# Reshaping a minibinder for holo-[acyl-carrier-protein] synthase

A tyrosine stands on one of the strands of our target, holo-[acyl-carrier-protein] synthase from unclassified Candidatus Arthromitus. Charged residues lie to one side of it and a hydrophobic stretch to the other. Our starting design, a 90-residue minibinder, lays two helices across this surface.

The target sequence, possibly one domain of the protein: MIIGIGCDILEICRVESLLEYKGFLNKYFTDNEIYMFNTQKNKKKYVNKIASNLCVKEAFFKSISSSHKLKNFKFKDVEVLRYEDGRPYLNLLNGLKQLNNNVSITISNERDYVVSFIILEN

The starting binder: MSDSSDSSSSSFPLSKELLKQIMREILEKFLRRKRGRMSDEELLRELQRVFRMIYRGLQEIFGNNPEDRRLVREASREVFREFRRRLEHH

Folding the sequences together gives this model.
């Protein structure tokens, strides 16, 4: 049963602008995510991965917005990681841990944009 | 605490209207950001690119059930016509 859906679109070039602000990465991403960004092979892949993770987090928060009992948490309570084959997954932390097996995620990206979707089921 | 071991397809009923709402949300955000900053021809081309990204994402999530794939196609076709018409009337 679907209990929430979230989606978002993000311009990748906005991430380049956001990276100019001190503290942007530490405000929105966990150490594990930042480590993953830093292992990317070039600057283009680095920026794309950050944009993808940010877009997924926005979509996730929209997917839970209809359930007010899941409010008052931070972007860092949601980790967006990759399996070895590149598939994305969420590692939900703290009060969100109970949702870890109930989330479907997809990311579609191109040169200029990222689109992401989150489906919450129970 | 019922059994869930018999859930062979894990798919849930979708409505075409829910899919259209999801697609409109993304496309409206895109248009809000881009209208007035490019020619109508450029805007239509960029709209088509964003539309294809949306379509691919929805197919990935819902594509394991033929009925759900059909709903995604139908919703997508209807929404694209809706937004193209808005740009052509402008």
């Amino acid at each position: 049963m679907i209990i929430g859906i979230g989606c978002d679109i993000l311009e990748i070039c906005r991430v380049e602008s956001l990276l100019e602000y001190k503290g942007f990465l530490n405000k929105y991403f966990t150490d594990n995510e930042i480590y993953m960004f830093n292992t990317q092979k070039n600057k283009k892949k680095y920026v794309n991965k950050i944009a993808s993770n940010l877009c997924v987090k926005e979509a996730f928060f929209k997917s839970i917005s209809s359930s007010h009992k899941l409010k008052n948490f931070k972007f860092k309570d949601v980790e967006v990681l990759r399996y070895e084959d590149g598939r994305p997954y969420l590692n939900l932390l703290n009060g969100l841990k109970q949702l870890n097996n109930n989330v479907s995620i997809t990311i579609s990206n191109e040169r200029d944009y990222v689109v992401s979707f989150i489906i919450l089921e129970n | 605490m019922s059994d869930s071991s018999d859930s062979s397809s894990s798919s849930f009923p979708l409505s075409k209207e829910l899919l259209k709402q999801i697609m409109r949300e993304i496309l409206e955000k895109f248009l809000r950001r881009k209208r007035g900053r490019m020619s109508d021809e450029e805007l239509l081309r960029e709209l088509q690119r964003v539309f294809r990204m949306i379509y691919r994402g929805l197919q990935e999530i819902f594509g394991n059930n033929p009925e759900d794939r059909r709903l995604v196609r139908e919703a997508s076709r209807e929404v694209f016509r809706e937004f193209r018409r808005r740009l052509e009337h402008h």

The structures and outcomes here all come from computation, not measurement. A script chooses the replacements, and each mutant is built on the running best and compared with it.

## K to H at position 34, M to N at 53, I to W at 54

The binder's K34 forms a salt bridge with target E11 and leans on that tyrosine, Y113. On the binder's second helix, M53 spreads over target S108 to E110 and Y113 to V115, while I54 touches F117.

The predicted affinity class for this trio is compromised. The mutant has no reliable placement on the target. Putting a short polar residue and a bulky ring into hydrophobic contacts could explain that, but no one replacement can be blamed.

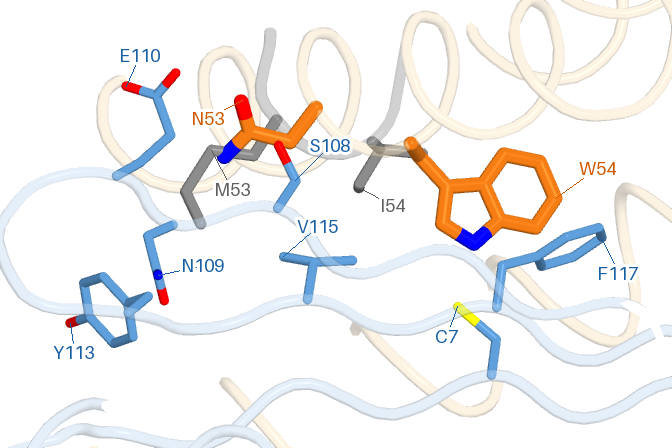
Binder replacements M53N and I54W near target Y113, V115 and F117, with old side chains gray, new ones orange and target residues blue. Only one of the repeated predictions is pictured each time, with dashes for its possible hydrogen bonds; the text goes by what most predictions agree on, which may be fewer bonds.

## K to V at position 29

K29, on the first helix, makes a salt bridge with target D8, rests against I9 and hydrogen bonds to its backbone.

If you make this replacement, predicted binding goes down. No dependable pose emerges. Valine is short and has no amino group, so it probably cannot stand in for either polar interaction.

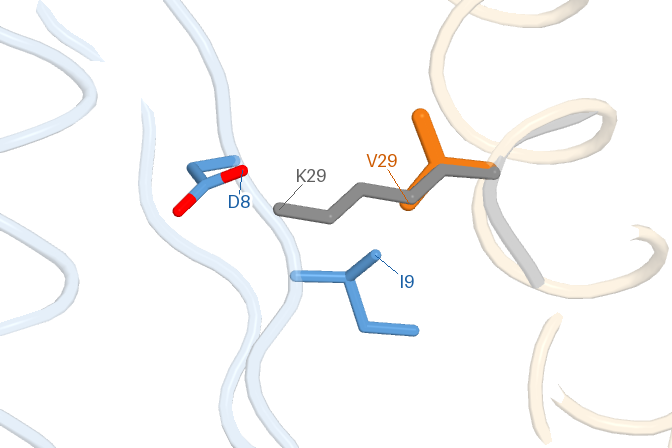
K29V beside target D8 and I9, with the mutant laid onto the earlier design's pose.

## F to A at position 30

The binder's F30, on the first helix, sits against target Y113.

Here is the call for alanine: predicted binding is about flat. A30 only grazes target I9 and Y113, but binder E46 and R49 now press against Y113, which may compensate for the missing ring. The running best keeps F30.

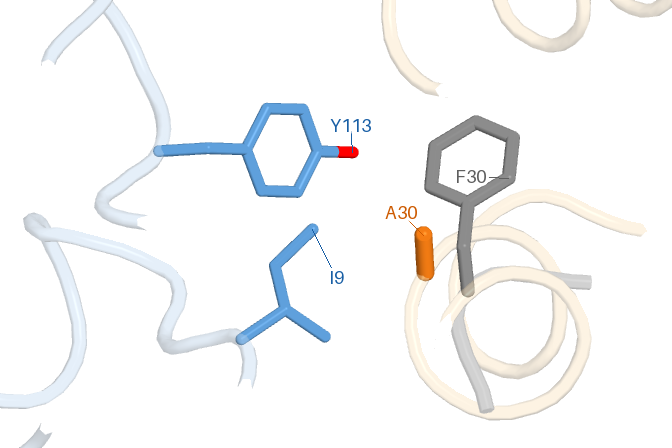
F30A next to target I9 and Y113.

## L to Y at position 18

Let's talk about tyrosine in place of L18, a first-helix residue that touches target I5.

It hardly changes predicted binding. Y18 keeps that contact and hydrogen bonds to the I5 backbone, while binder M53 loses its own hydrogen bond to target S108. Gain and loss may cancel, and L18 stays.

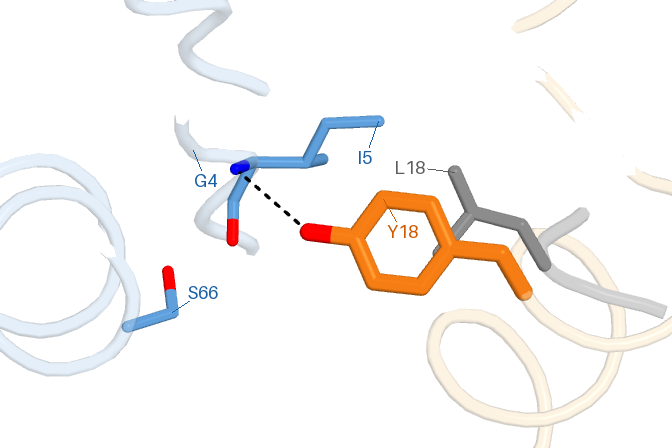
L18Y among target G4, I5 and S66.

## M to K at position 53, R to N at 56, E to Q at 60

All three lie on the binder's second helix. M53 covers the patch around target Y113 and V115, R56 pairs with E110, and E60 hydrogen bonds to T106.

The bottom line on this set is poorer predicted binding, with no trustworthy pose. Burying a lysine and giving up a salt bridge are both plausible costs, though this mutant cannot separate them.

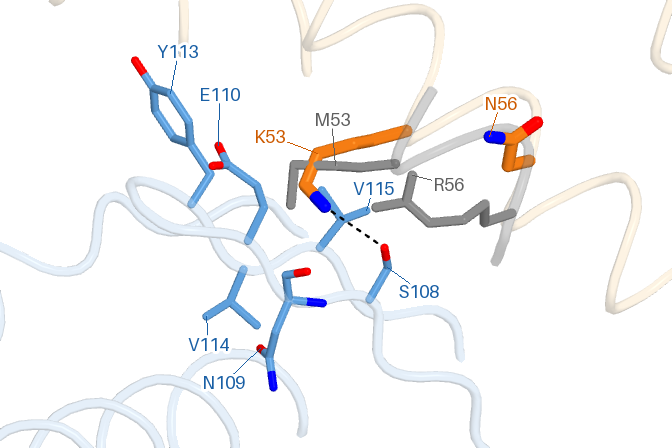
M53K and R56N facing target S108 to E110 and Y113 to V115.

## E to D at position 25

The binder's E25 lies against target C7 and forms a salt bridge with target K62.

Changing it to aspartate weakens predicted binding, and the model cannot settle on a placement. The charge is the same, so the likely issue is reach: aspartate is one carbon shorter and may fall short of C7.

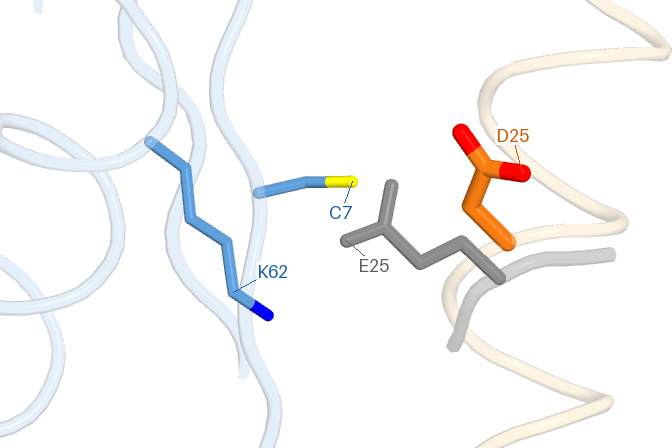
E25D near target C7 and K62.

## I to L at position 26

I26 points from the first helix into the hydrophobic surface of target C7, I9 and F117.

The computed affinity class for leucine is essentially unaltered. L26 keeps those contacts and also touches D8. Either isomer seems to fill the space, and the running best retains I26.

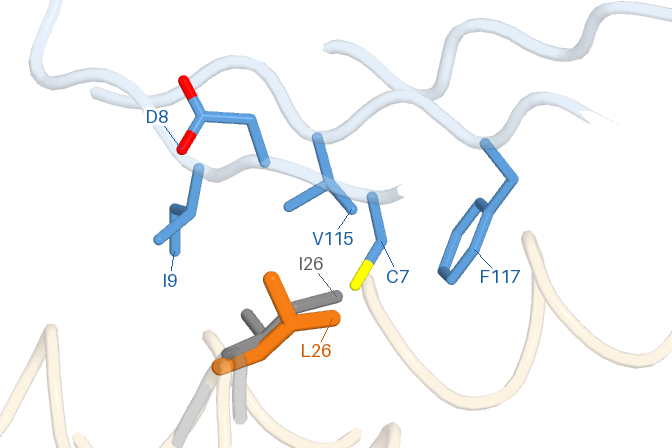
I26L against target C7, D8, I9, V115 and F117.

## K to Q at position 34, R to V at 49

The binder's K34 pairs with target E11 and touches Y113. R49 makes salt bridges with target E110 and D112, but also sits near the positive R111.

If you make both replacements, predicted binding goes up, and this becomes the running best. Q34 hydrogen bonds to E11, and V49 nestles against E110 and R111. Binder R37 and R52 take up salt bridges with E11 and E110, respectively. The pair may relieve repulsion while neighbours keep those acids partnered, though neither replacement is tested alone.

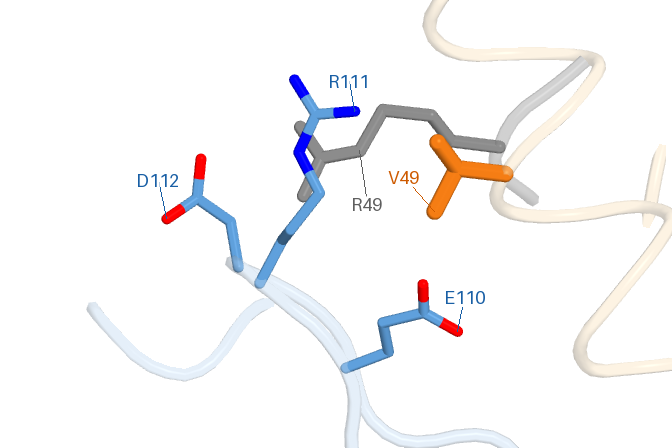
R49V beside target E110, R111 and D112.

## F to Y at position 30

In the running best, F30 contacts both target I9 and Y113. Tyrosine adds just a hydroxyl to its ring.

The call here is that predicted binding is sharply down, with no credible pose. Since alanine was tolerated earlier, the ring itself seems dispensable. The hydroxyl may simply lack room or a polar partner.

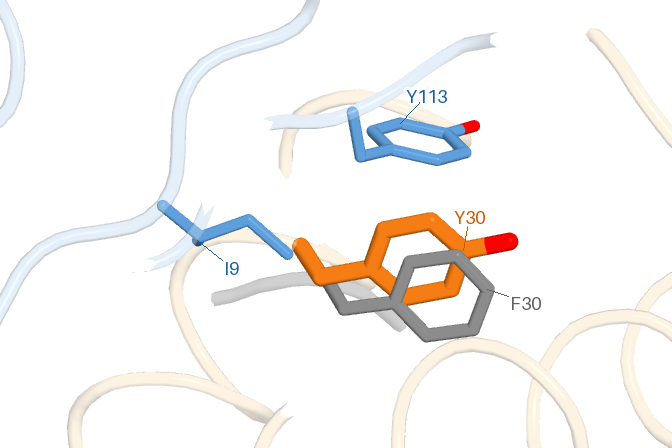
F30Y near target I9 and Y113.

## N to R at position 64

Consider arginine in place of N64, which sits in the loop after the binder's second helix and makes no steady target contact.

It helps predicted binding and joins the running best. R64 forms a salt bridge with target E121, while binder I61 and F62 gain contacts with target I118 and I5, respectively. The long, positive side chain probably anchors this end of the helix.

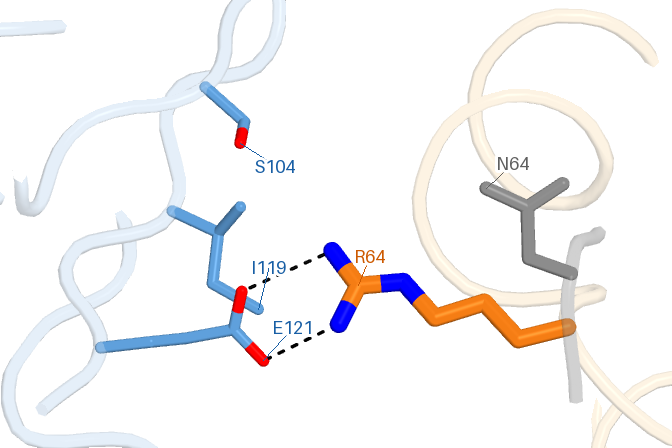
N64R near target S104, I119 and E121.

## V to M at position 50

V50, on the binder's second helix, tucks against target I9 and Y113.

The bottom line on methionine is much poorer predicted binding. M50 touches the same residues, but binder F30 loses contact with I9 and binder E46 loses its hydrogen bond to Y113. Despite new hydrogen bonds elsewhere, the longer side chain appears to crowd its neighbours out.

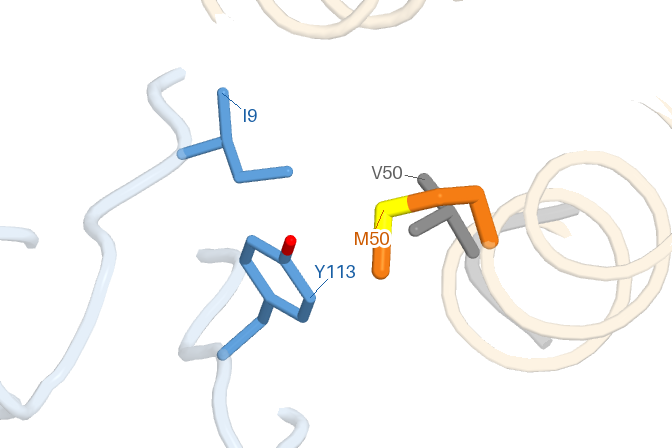
V50M against target I9 and Y113.

## F to L at position 12, M to I at 38, R to K at 64

These are all binder loop residues. F12 touches target I2 and I3 and makes a backbone hydrogen bond with I2. M38 has no steady contact, and R64 pairs with E121.

Together, the replacements weaken predicted binding. L12 keeps only the packing against I2, I38 stays out of contact, and K64 misses the salt bridge despite its charge. Losses at either end of the interface could be responsible.

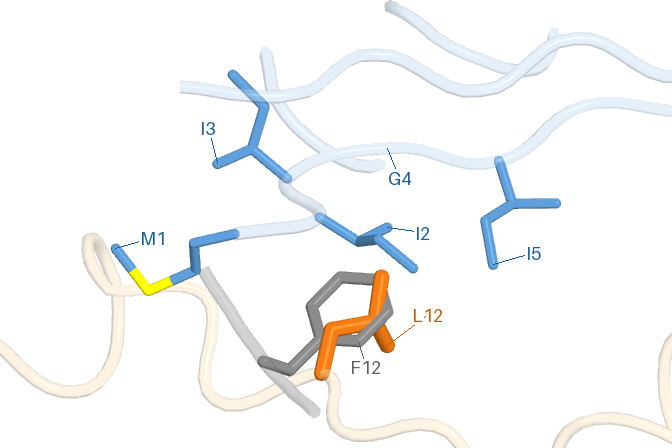
F12L alongside target M1 to I5.

## P to V at position 13, G to Q at 57, R to L at 64

The binder's P13, in a loop, touches target M1. G57, on the second helix, just brushes T106 and F117, and R64 pairs with E121.

The predicted affinity class for this combination is severely compromised, and no convincing pose is found. Glutamine may not fit where glycine faces the strands, and leucine cannot form a salt bridge, but their shares are unknown.

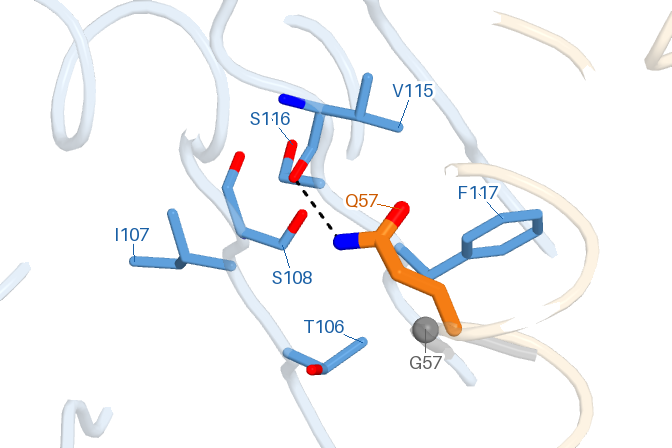
G57Q facing target T106 to S108 and V115 to F117.

## I to L at position 22

I22, on the binder's first helix, rests on target I5, C7 and F117.

If you put leucine here, predicted binding goes up, giving a new running best. L22 touches I5 and C7 but no longer F117, so the contacts do not explain the gain. Leucine's greater preference for helices is one possibility.

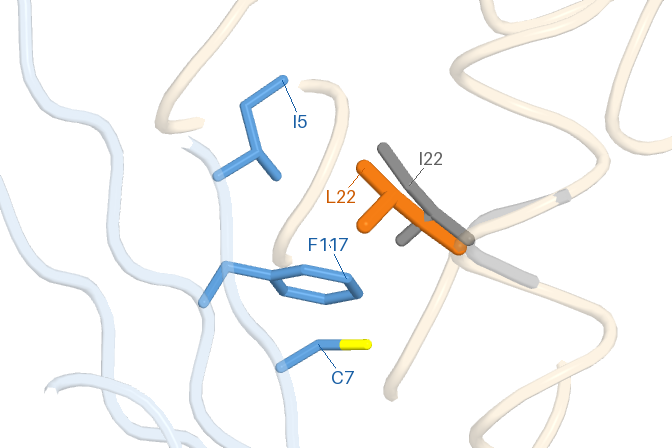
I22L near target I5, C7 and F117.

## F to D at position 12, I to V at 26, Q to R at 48

The binder's F12 holds target I2 by packing and a backbone hydrogen bond. I26 covers C7, I9 and F117, while Q48 makes no steady contact.

The call for these three is that predicted binding is down. V26 keeps the same partners and R48 finds none. D12 lets go of the target, and nearby binder L14 also loses I2. An acid seems ill suited to that hydrophobic contact, although the smaller valine could contribute too.

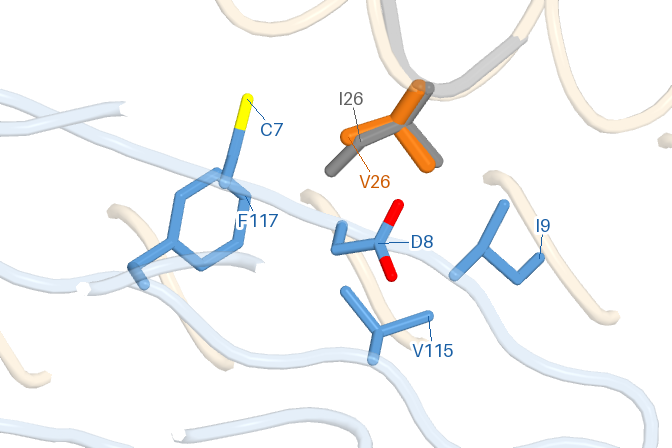
I26V against target C7, D8, I9, V115 and F117.

## E to R at position 25, F to M at 30, V to Y at 49

Let's talk about this trio. The binder's E25 touches target C7 and pairs with K62, F30 contacts I9 and Y113, and V49 meets E110 and R111.

Predicted binding barely changes, so the running best stands. R25 loses the salt bridge but keeps C7, and M30 keeps the ring's partners. Y49 adds contact with Y113 and a hydrogen bond to the E110 backbone. Set beside the aspartate result, this suggests length matters more than charge at position 25, unless the other replacements mask a cost.

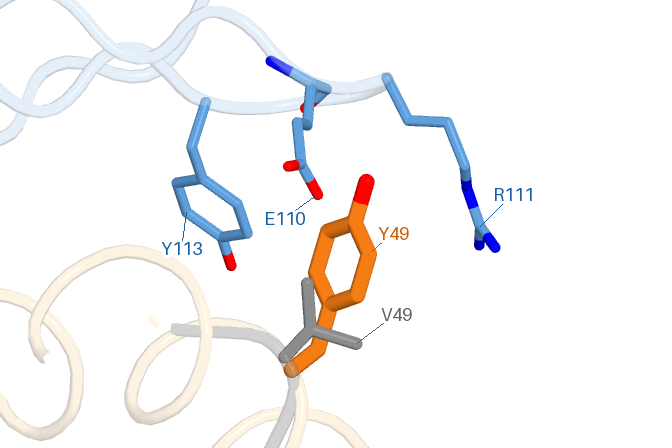
V49Y beside target E110, R111 and Y113.

## M to L at position 53

The binder's M53 spans target S108 to E110 and Y113 to V115.

The bottom line on leucine is that predicted binding is largely unaffected, and M53 stays. L53 covers the same patch except for V114. The mutants carrying asparagine or lysine here fared worse, which fits a preference for hydrophobic side chains, though both had other replacements.

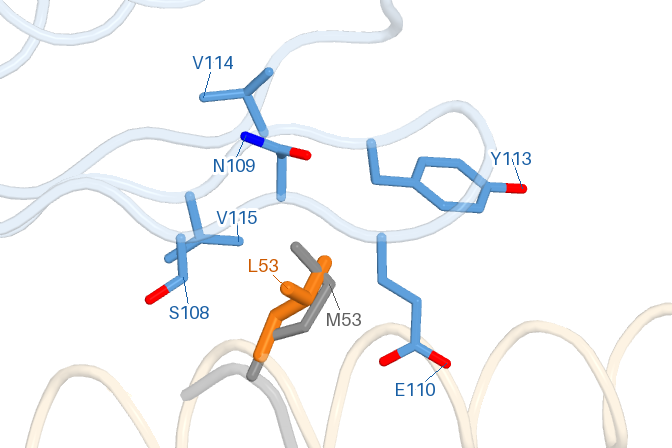
M53L over target S108 to E110 and Y113 to V115.

## E to D at position 46, F to L at 62, V to I at 72

The binder's E46 pairs with target R111 and hydrogen bonds to Y113, but lies near the negative D112. Binder F62 touches target I5 and I119, and V72, on the third helix, has no steady contact.

This combination improves predicted binding and becomes the running best. D46 keeps the salt bridge and hydrogen bond, settles against Y113 and is no longer close to D112. L62 retains only I119, and I72 stays off the target. Reduced repulsion is a plausible reason, but the credit belongs to the set.

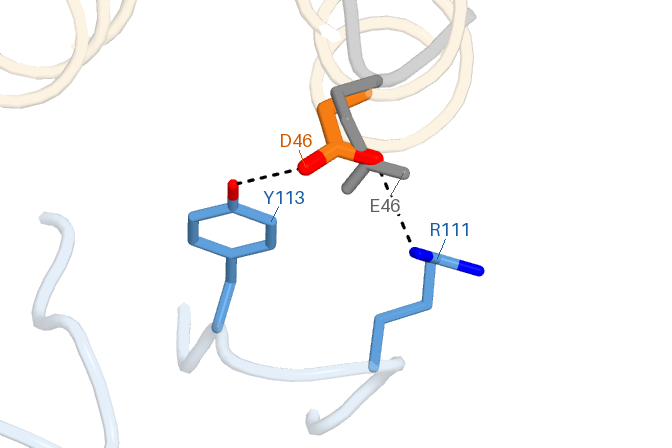
E46D next to target R111 and Y113.

## E to W at position 60

E60, on the binder's second helix, now simply rests against target T106.

The computed affinity class for tryptophan is roughly unaltered. W60 touches T106 too, and its large ring finds no other partner, which may be why it adds little. E60 is kept.

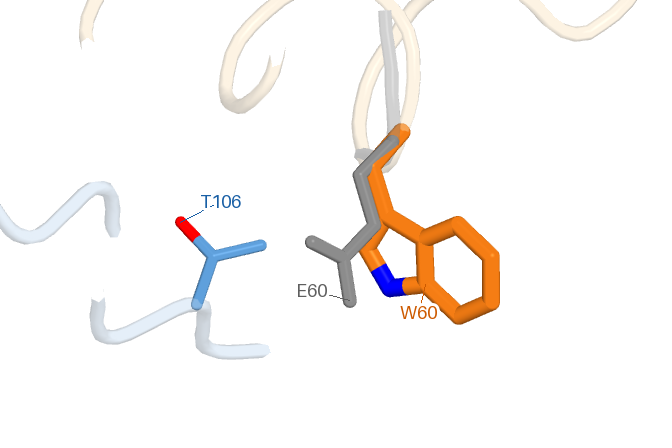
E60W beside target T106.

## The overall best design

The best design carries I22L, K34Q, E46D, R49V, F62L, N64R and V72I. It is predicted to bind far better than the start, and its modelled interface is confident.

Its sequence: MSDSSDSSSSSFPLSKELLKQLMREILEKFLRRQRGRMSDEELLRDLQVVFRMIYRGLQEILGRNPEDRRLIREASREVFREFRRRLEHH

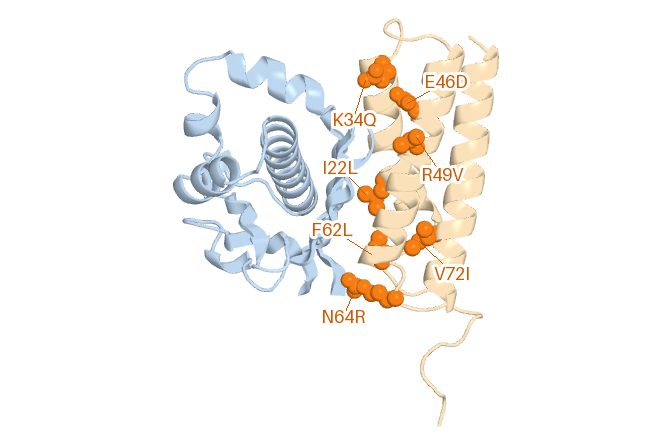
The final complex, with the target pale blue, the binder pale orange and side chains that differ from the start as orange spheres.

## What this target wants

The predictions favor a hydrophobic centre over target I5, C7, I9, Y113, V115 and F117. On the binder, that means leucine at 22, isoleucine or leucine at 26, a compact valine at 50 and methionine or leucine at 53, with L58, I61 and L62 extending the cover toward target I119. Position 30 accepts nonpolar side chains of different sizes.

Around that centre, the predictions favor polar residues with the right reach: binder K29 for target D8 and the I9 backbone, a long side chain at 25 for C7, and R64 for E121. The best design also places Q34 and R37 by target E11, R52 and R56 by E110, and D46 and V49 by R111, an arrangement that appears to ease charge repulsion. Positions 18 and 60 tolerate aromatic rings without clear benefit.

The clearest things to avoid, by these predictions, are tyrosine at 30, methionine at 50, valine at 29 and aspartate at 25. Polar residues at 53, added bulk at 54 or 57, and replacing F12 or R64 also look risky, though that evidence comes only from combined replacements.